# Interface replacements in a minibinder against a Fusobacterium nitroreductase family protein

The target is a nitroreductase family protein from Fusobacterium.

Target sequence: MLEKLKQNRSHRSFEQMEIPKEDLEKILTAVTYSASARNAQESRFMYTNSEEQCRRIFKETKWAGAISWNPQENEAPTAYILLCHPSEKPNVMNFVDMGIALQSMTLLAQDLGYGCCILGAYNKKEVEKIFGLPKGYFSFLLLAIGKVKDTVSLVSTRDLSLKYQREEDNHHTVFKLPVEDLILTSIDENN

Starting binder sequence: MSEEEMISLFKRFAKELAEEYGMDALYASVQDEDSEDFKFYFNLFKEAYEYGNDPMFFFLDED

All structures and binding effects described here are computed predictions, not measurements.

## The C-terminal loop and helix 3

Round 1 combines the binder replacements F40→I and D63→I. F40, in helix 3, rests against target E60, T61, K62, A121 and Y122, while the terminal D63 forms a salt bridge with target R12 and contacts H172, V174 and K176. The pair is predicted to weaken binding, and the starting design remains the parent. The variant cannot be placed reliably on the target, leaving the cause unclear.

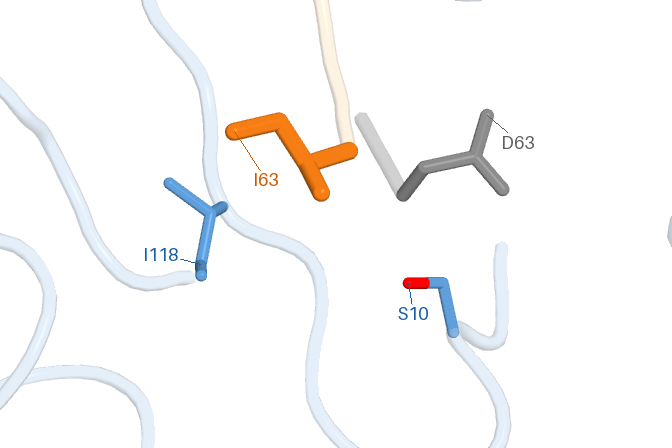
D63→I near target S10 and I118, with the old binder overlaid on the new pose, the old side chain gray, the new one orange and target residues blue. Throughout, dashed lines are the polar contacts of just the one model drawn; only those that persist from model to model count as bonds in the text.

Round 2 makes D61→R, at a loop aspartate that hydrogen-bonds to target Y164. The replacement is expected to hurt and is dropped. Charge reversal may be responsible, but there is no dependable pose to support this.

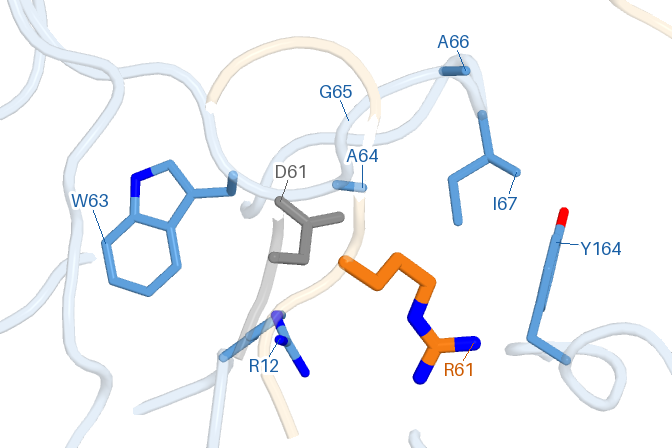
D61→R with target R12, W63, Y164 and neighboring residues.

Round 3 introduces E62→F. The loop glutamate lies against target I118, and its backbone hydrogen-bonds to target S10 and R12. Affinity is expected to rise, and the variant becomes the parent. F62 keeps these contacts; elsewhere, binder E47 adds contacts with target K124 and K125, and binder D63 loses its bond to target H172. A nonpolar ring probably suits I118 better than a carboxylate does.

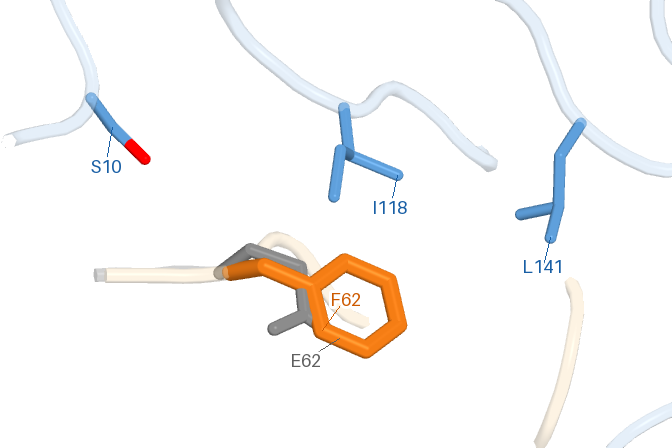
E62→F with target S10, I118 and L141.

Round 4 pairs F57→V with F58→S. In the loop, F57 touches target F95, while F58 contacts target K124 and F140 and bonds to A121, backbone to backbone. Predicted binding is essentially unchanged, so the parent stays. V57 still reaches F95, and S58 retains only the backbone bond, suggesting that neither ring is essential.

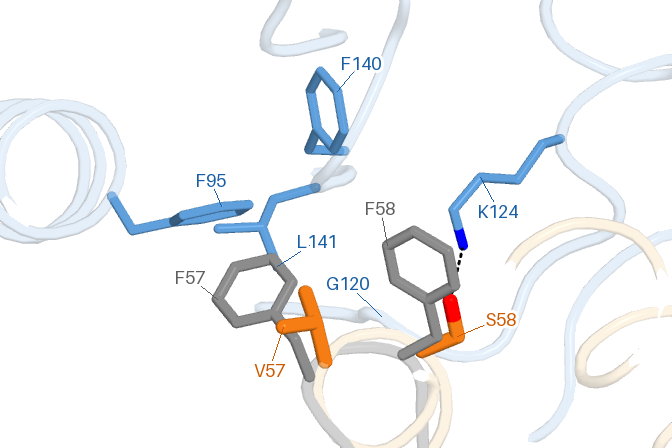
F57→V and F58→S with target F95, G120, K124, F140 and L141.

## Helices 2 and 3

Round 5 tests F40→N and Y51→R in helix 3. F40 covers the target patch around K62 and Y122, and Y51 contacts target E88 and K125. Together they are expected to reduce affinity, and neither is kept. The pose is too uncertain to interpret, although lost aromatic packing is a plausible cause.

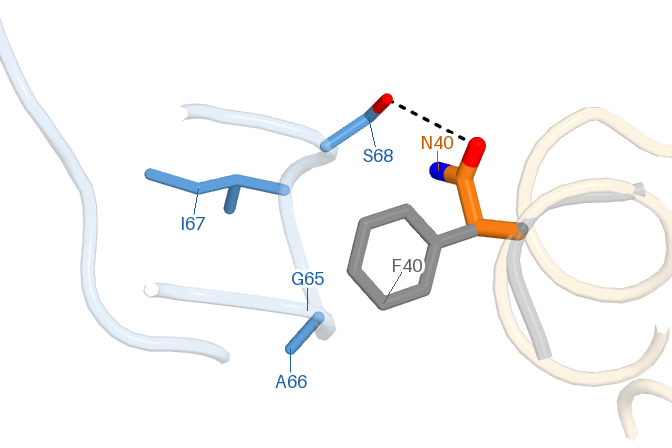
F40→N near target G65 to S68, with the old binder overlaid on the new pose.

Round 6 makes Y51→S alone, removing the ring that meets target E88 and K125. This is predicted to strengthen binding and is carried forward. S51 touches E88 only, binder E50 loses its salt bridge to K125, and binder D61 gains contact with target W63 and C117. A small side chain may let the binder settle more comfortably.

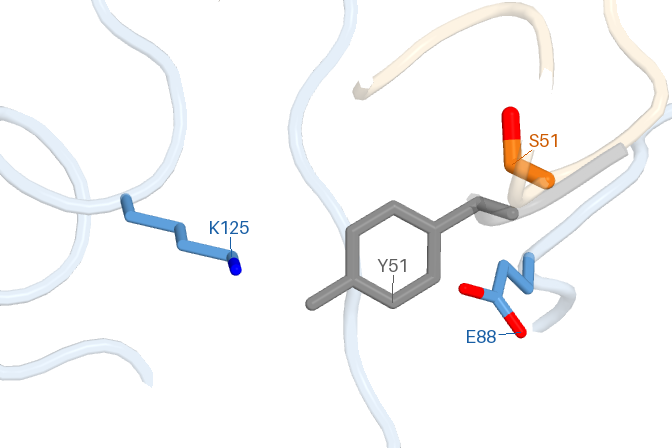
Y51→S with target E88 and K125.

Round 7 combines Y41→E and N43→T in helix 3, where Y41 leans on target K62 and N43 only grazes target N123. The combination is expected to hurt and is discarded. Both new residues make marginal contact, and binder F40 loses target A121 while binder D61 loses target W63 and C117. Despite its complementary charge, glutamate may be a poor substitute for a ring lying against the lysine.

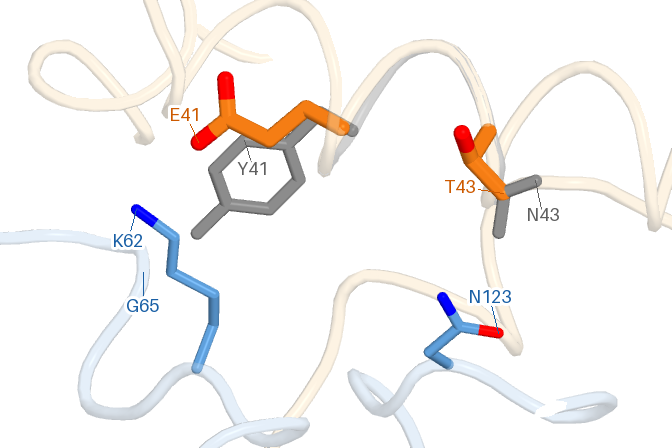
Y41→E and N43→T with target K62, G65 and N123.

Round 8 enlarges helix 3 residues through L44→Y and S51→F; the originals touch target A121 and E88, respectively. Binding is predicted to weaken sharply, and the parent stands. The binder shifts, bringing Y44 to target G65 and F51 to target E60 and N123, while binder A25 leaves target I67 and S68. The original arrangement probably cannot accommodate the combined bulk.

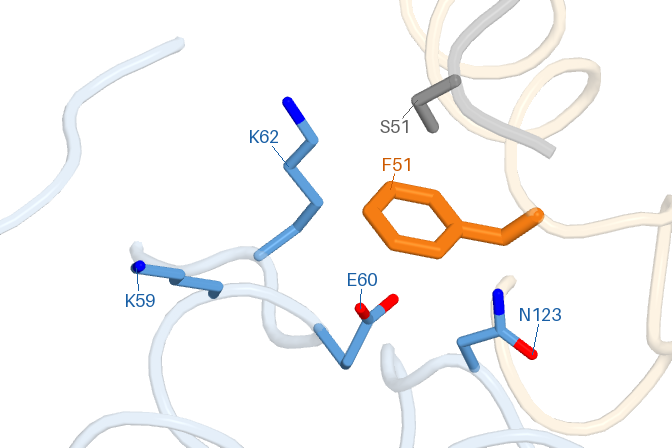
S51→F near target K59, E60, K62 and N123, with the old binder overlaid on the new pose.

Round 9 introduces A25→Y and F40→Y. A25, in helix 2, touches target I67 and S68, and F40 occupies the patch around target K62 and Y122. A large loss of affinity is expected, so both are dropped. The pose moves: Y25 meets target A66 and K163, Y40 relocates to I67 and S68, and binder D37 and Y41 lose K62. Crowding at position 25 is plausible, but its effect cannot be separated from that of the hydroxyl at 40.

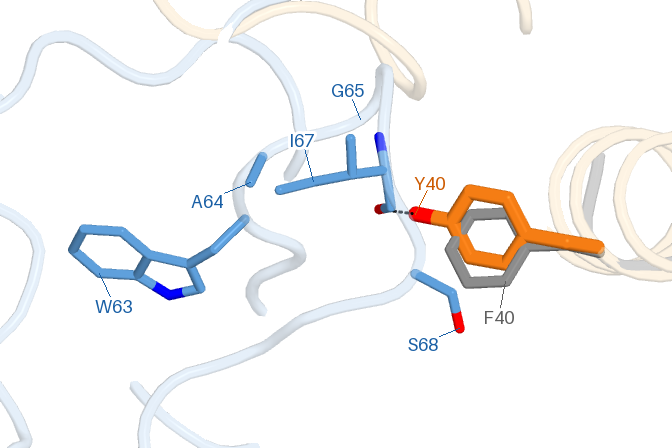
F40→Y near target W63, I67 and S68, with the old binder overlaid on the new pose.

Round 10 combines A25→G with L60→F. A25 contacts target I67 and S68, while loop residue L60 makes backbone hydrogen bonds with target G120 and A121. The pair is expected to help and enters the parent. G25 now bonds to the backbone of target G65 and A66, and F60 preserves the leucine's bonds. Removing the methyl group may let the main chains approach, although neither replacement is tested alone.

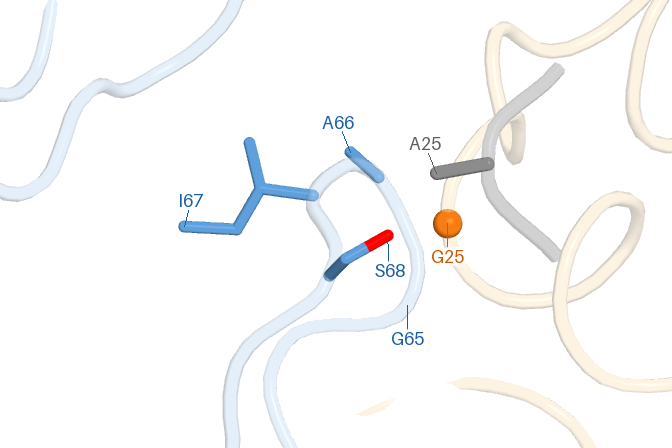
A25→G with target G65, A66, I67 and S68.

Round 11 makes E47→D, shortening a helix 3 residue that hydrogen-bonds to the backbone of target K124 and K125. No appreciable change in affinity is predicted, and the parent keeps E47. D47 instead forms a salt bridge with K125, apparently an even trade.

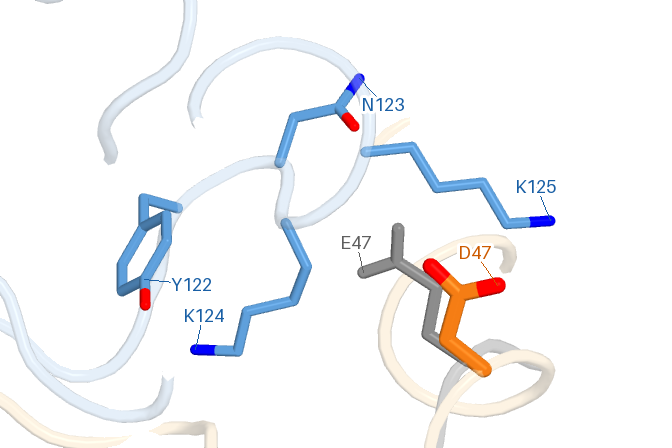
E47→D with target Y122, N123, K124 and K125.

## Loop contacts and the adjoining helices

Round 12 tests the loop replacements M23→Q and N53→L. M23 touches target G65, and N53 hydrogen-bonds to the backbone of target E88. The pair is predicted to weaken binding and is not retained. Q23 still meets G65, whereas L53 rests on target K89 and cannot form the side-chain hydrogen bond, which may account for the loss.

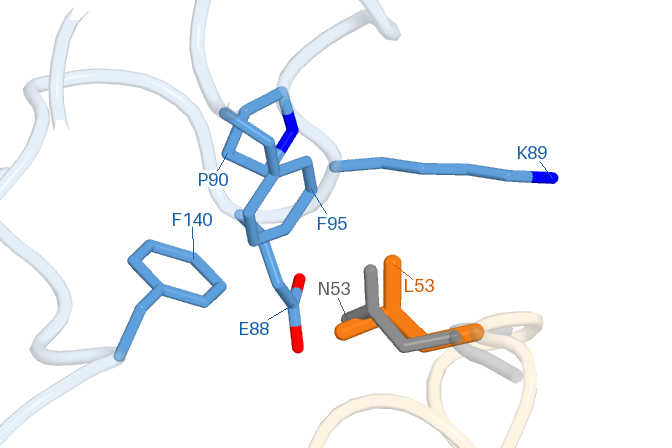
N53→L with target E88, K89, P90, F95 and F140.

Round 13 applies Y41→E and N53→E to the residues contacting target K62 and the E88 backbone, respectively. These are expected to reduce affinity greatly, leaving the parent unchanged. Both glutamates merely brush the target, and binder G25, F40 and S51 lose contact with target A66, A121 and E88. Weakening separate anchors together may loosen the whole interface, and E88 could also repel binder E53.

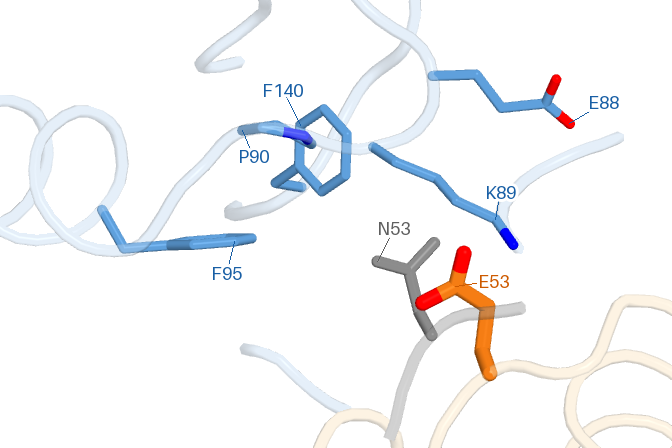
N53→E with target E88, K89, P90, F95 and F140.

Round 14 makes D63→L. In this parent, D63 forms a salt bridge with target R12, hydrogen-bonds to H172 and contacts Y164, V174 and K176. The replacement is expected to hurt and is set aside. L63 keeps Y164, V174 and K176 but loses R12 and H172, and binder D61 also loses a salt bridge to R12. The arginine likely favors acidic partners.

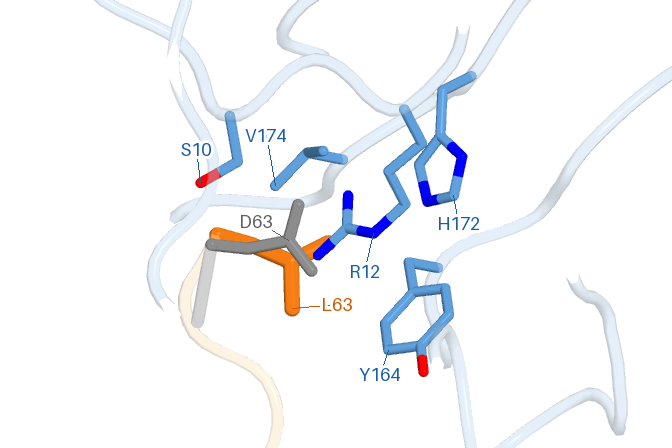
D63→L with target S10, R12, Y164, H172 and V174.

Round 15 pairs L26→M with F57→I. L26, in helix 2, touches target G65 and bonds to its backbone, and F57 lies against target F95. The variant is expected to enhance affinity and becomes the parent. Both new residues keep the same partners, so the contacts do not explain the gain.

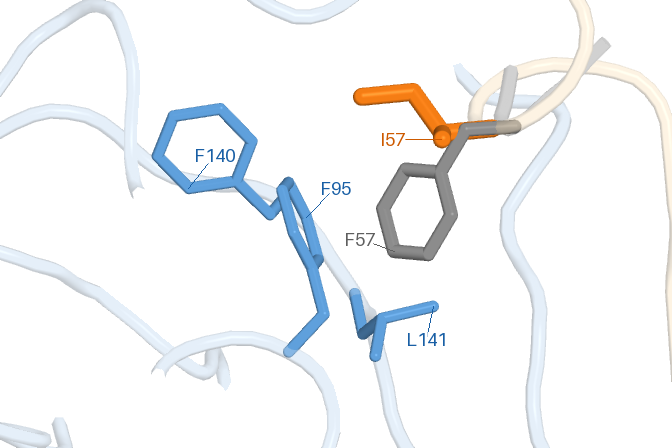
F57→I with target F95, F140 and L141.

Round 16 combines N53→E and F60→D. N53 bonds to the target E88 backbone and touches K89, while F60 shares a backbone bond with target G120. Weaker binding is predicted, and the parent is retained. D60 keeps its backbone bond and adds one to target A121, but E53 only skims the surface. The lost E88 bond is a likely contributor, though the new charge at 60 may also matter.

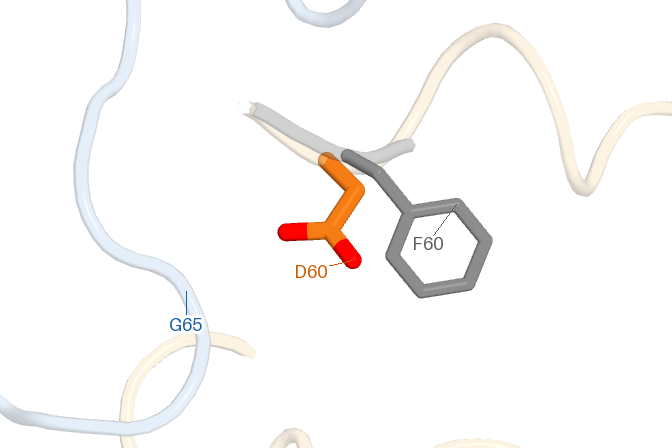
F60→D with target G65.

Round 17 makes N53→F alone, at the same contact with target E88 and K89. It is expected to reduce affinity and is not adopted. The ring contacts target E88, P90, F95 and F140, but the hydrogen bond disappears, and binder S51 and G52 lose E88 and K89, respectively. Nonpolar packing apparently does not repay the loss of these interactions.

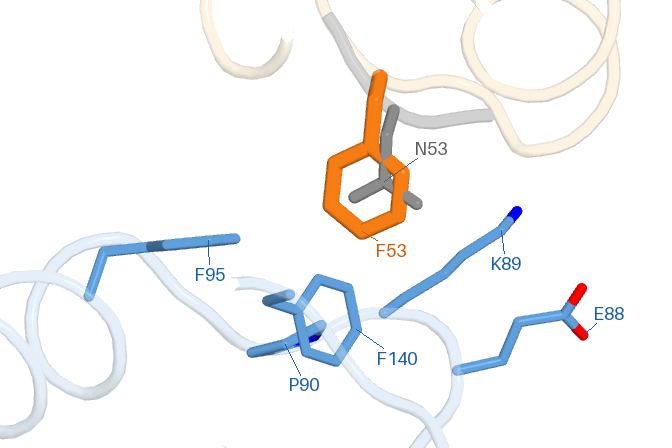
N53→F with target E88, K89, P90, F95 and F140.

## The interface as a whole

The best design comes from round 15 and carries A25→G, L26→M, Y51→S, F57→I, L60→F and E62→F. Its interface is modelled with confidence, and it is predicted to bind far more strongly than the starting design.

Final binder sequence: MSEEEMISLFKRFAKELAEEYGMDGMYASVQDEDSEDFKFYFNLFKEAYESGNDPMIFFFDFD

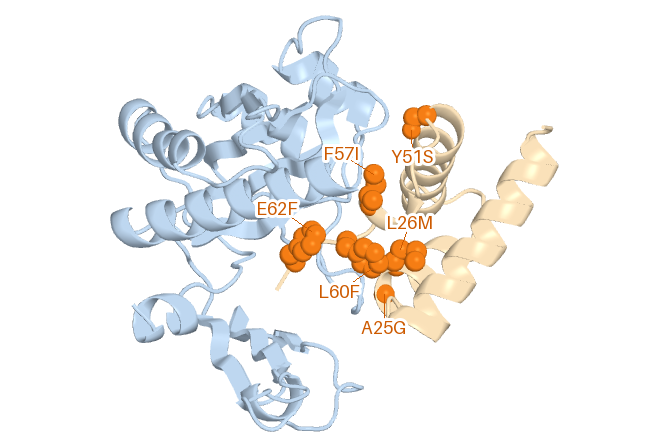
The final complex, with the target pale blue, the binder pale orange and side chains that differ from the start as orange spheres.

In the binder's C-terminal loop, the predictions favor backbone hydrogen bonds from positions 58, 60 and 62 to target A121, G120 and I118, with phenylalanine at 62 against I118 and aspartates at 61 and 63 facing target R12. A branched nonpolar residue at 57 appears sufficient for target F95. Near target E88, small polar side chains are preferred: serine at 51 and asparagine at 53, whose hydrogen bond is lost in every replacement tried.

Evidence elsewhere on the helices comes mostly from paired replacements and is less certain. It favors glycine at 25 and methionine at 26 beside target G65, along with retention of binder F40, Y41 and L44 across target K62 and A121. Either acidic residue serves at 47. The predictions argue against large rings at 25, 44 and 51, glutamate at 41, replacing N53, and removing the negative charge at 61 or 63.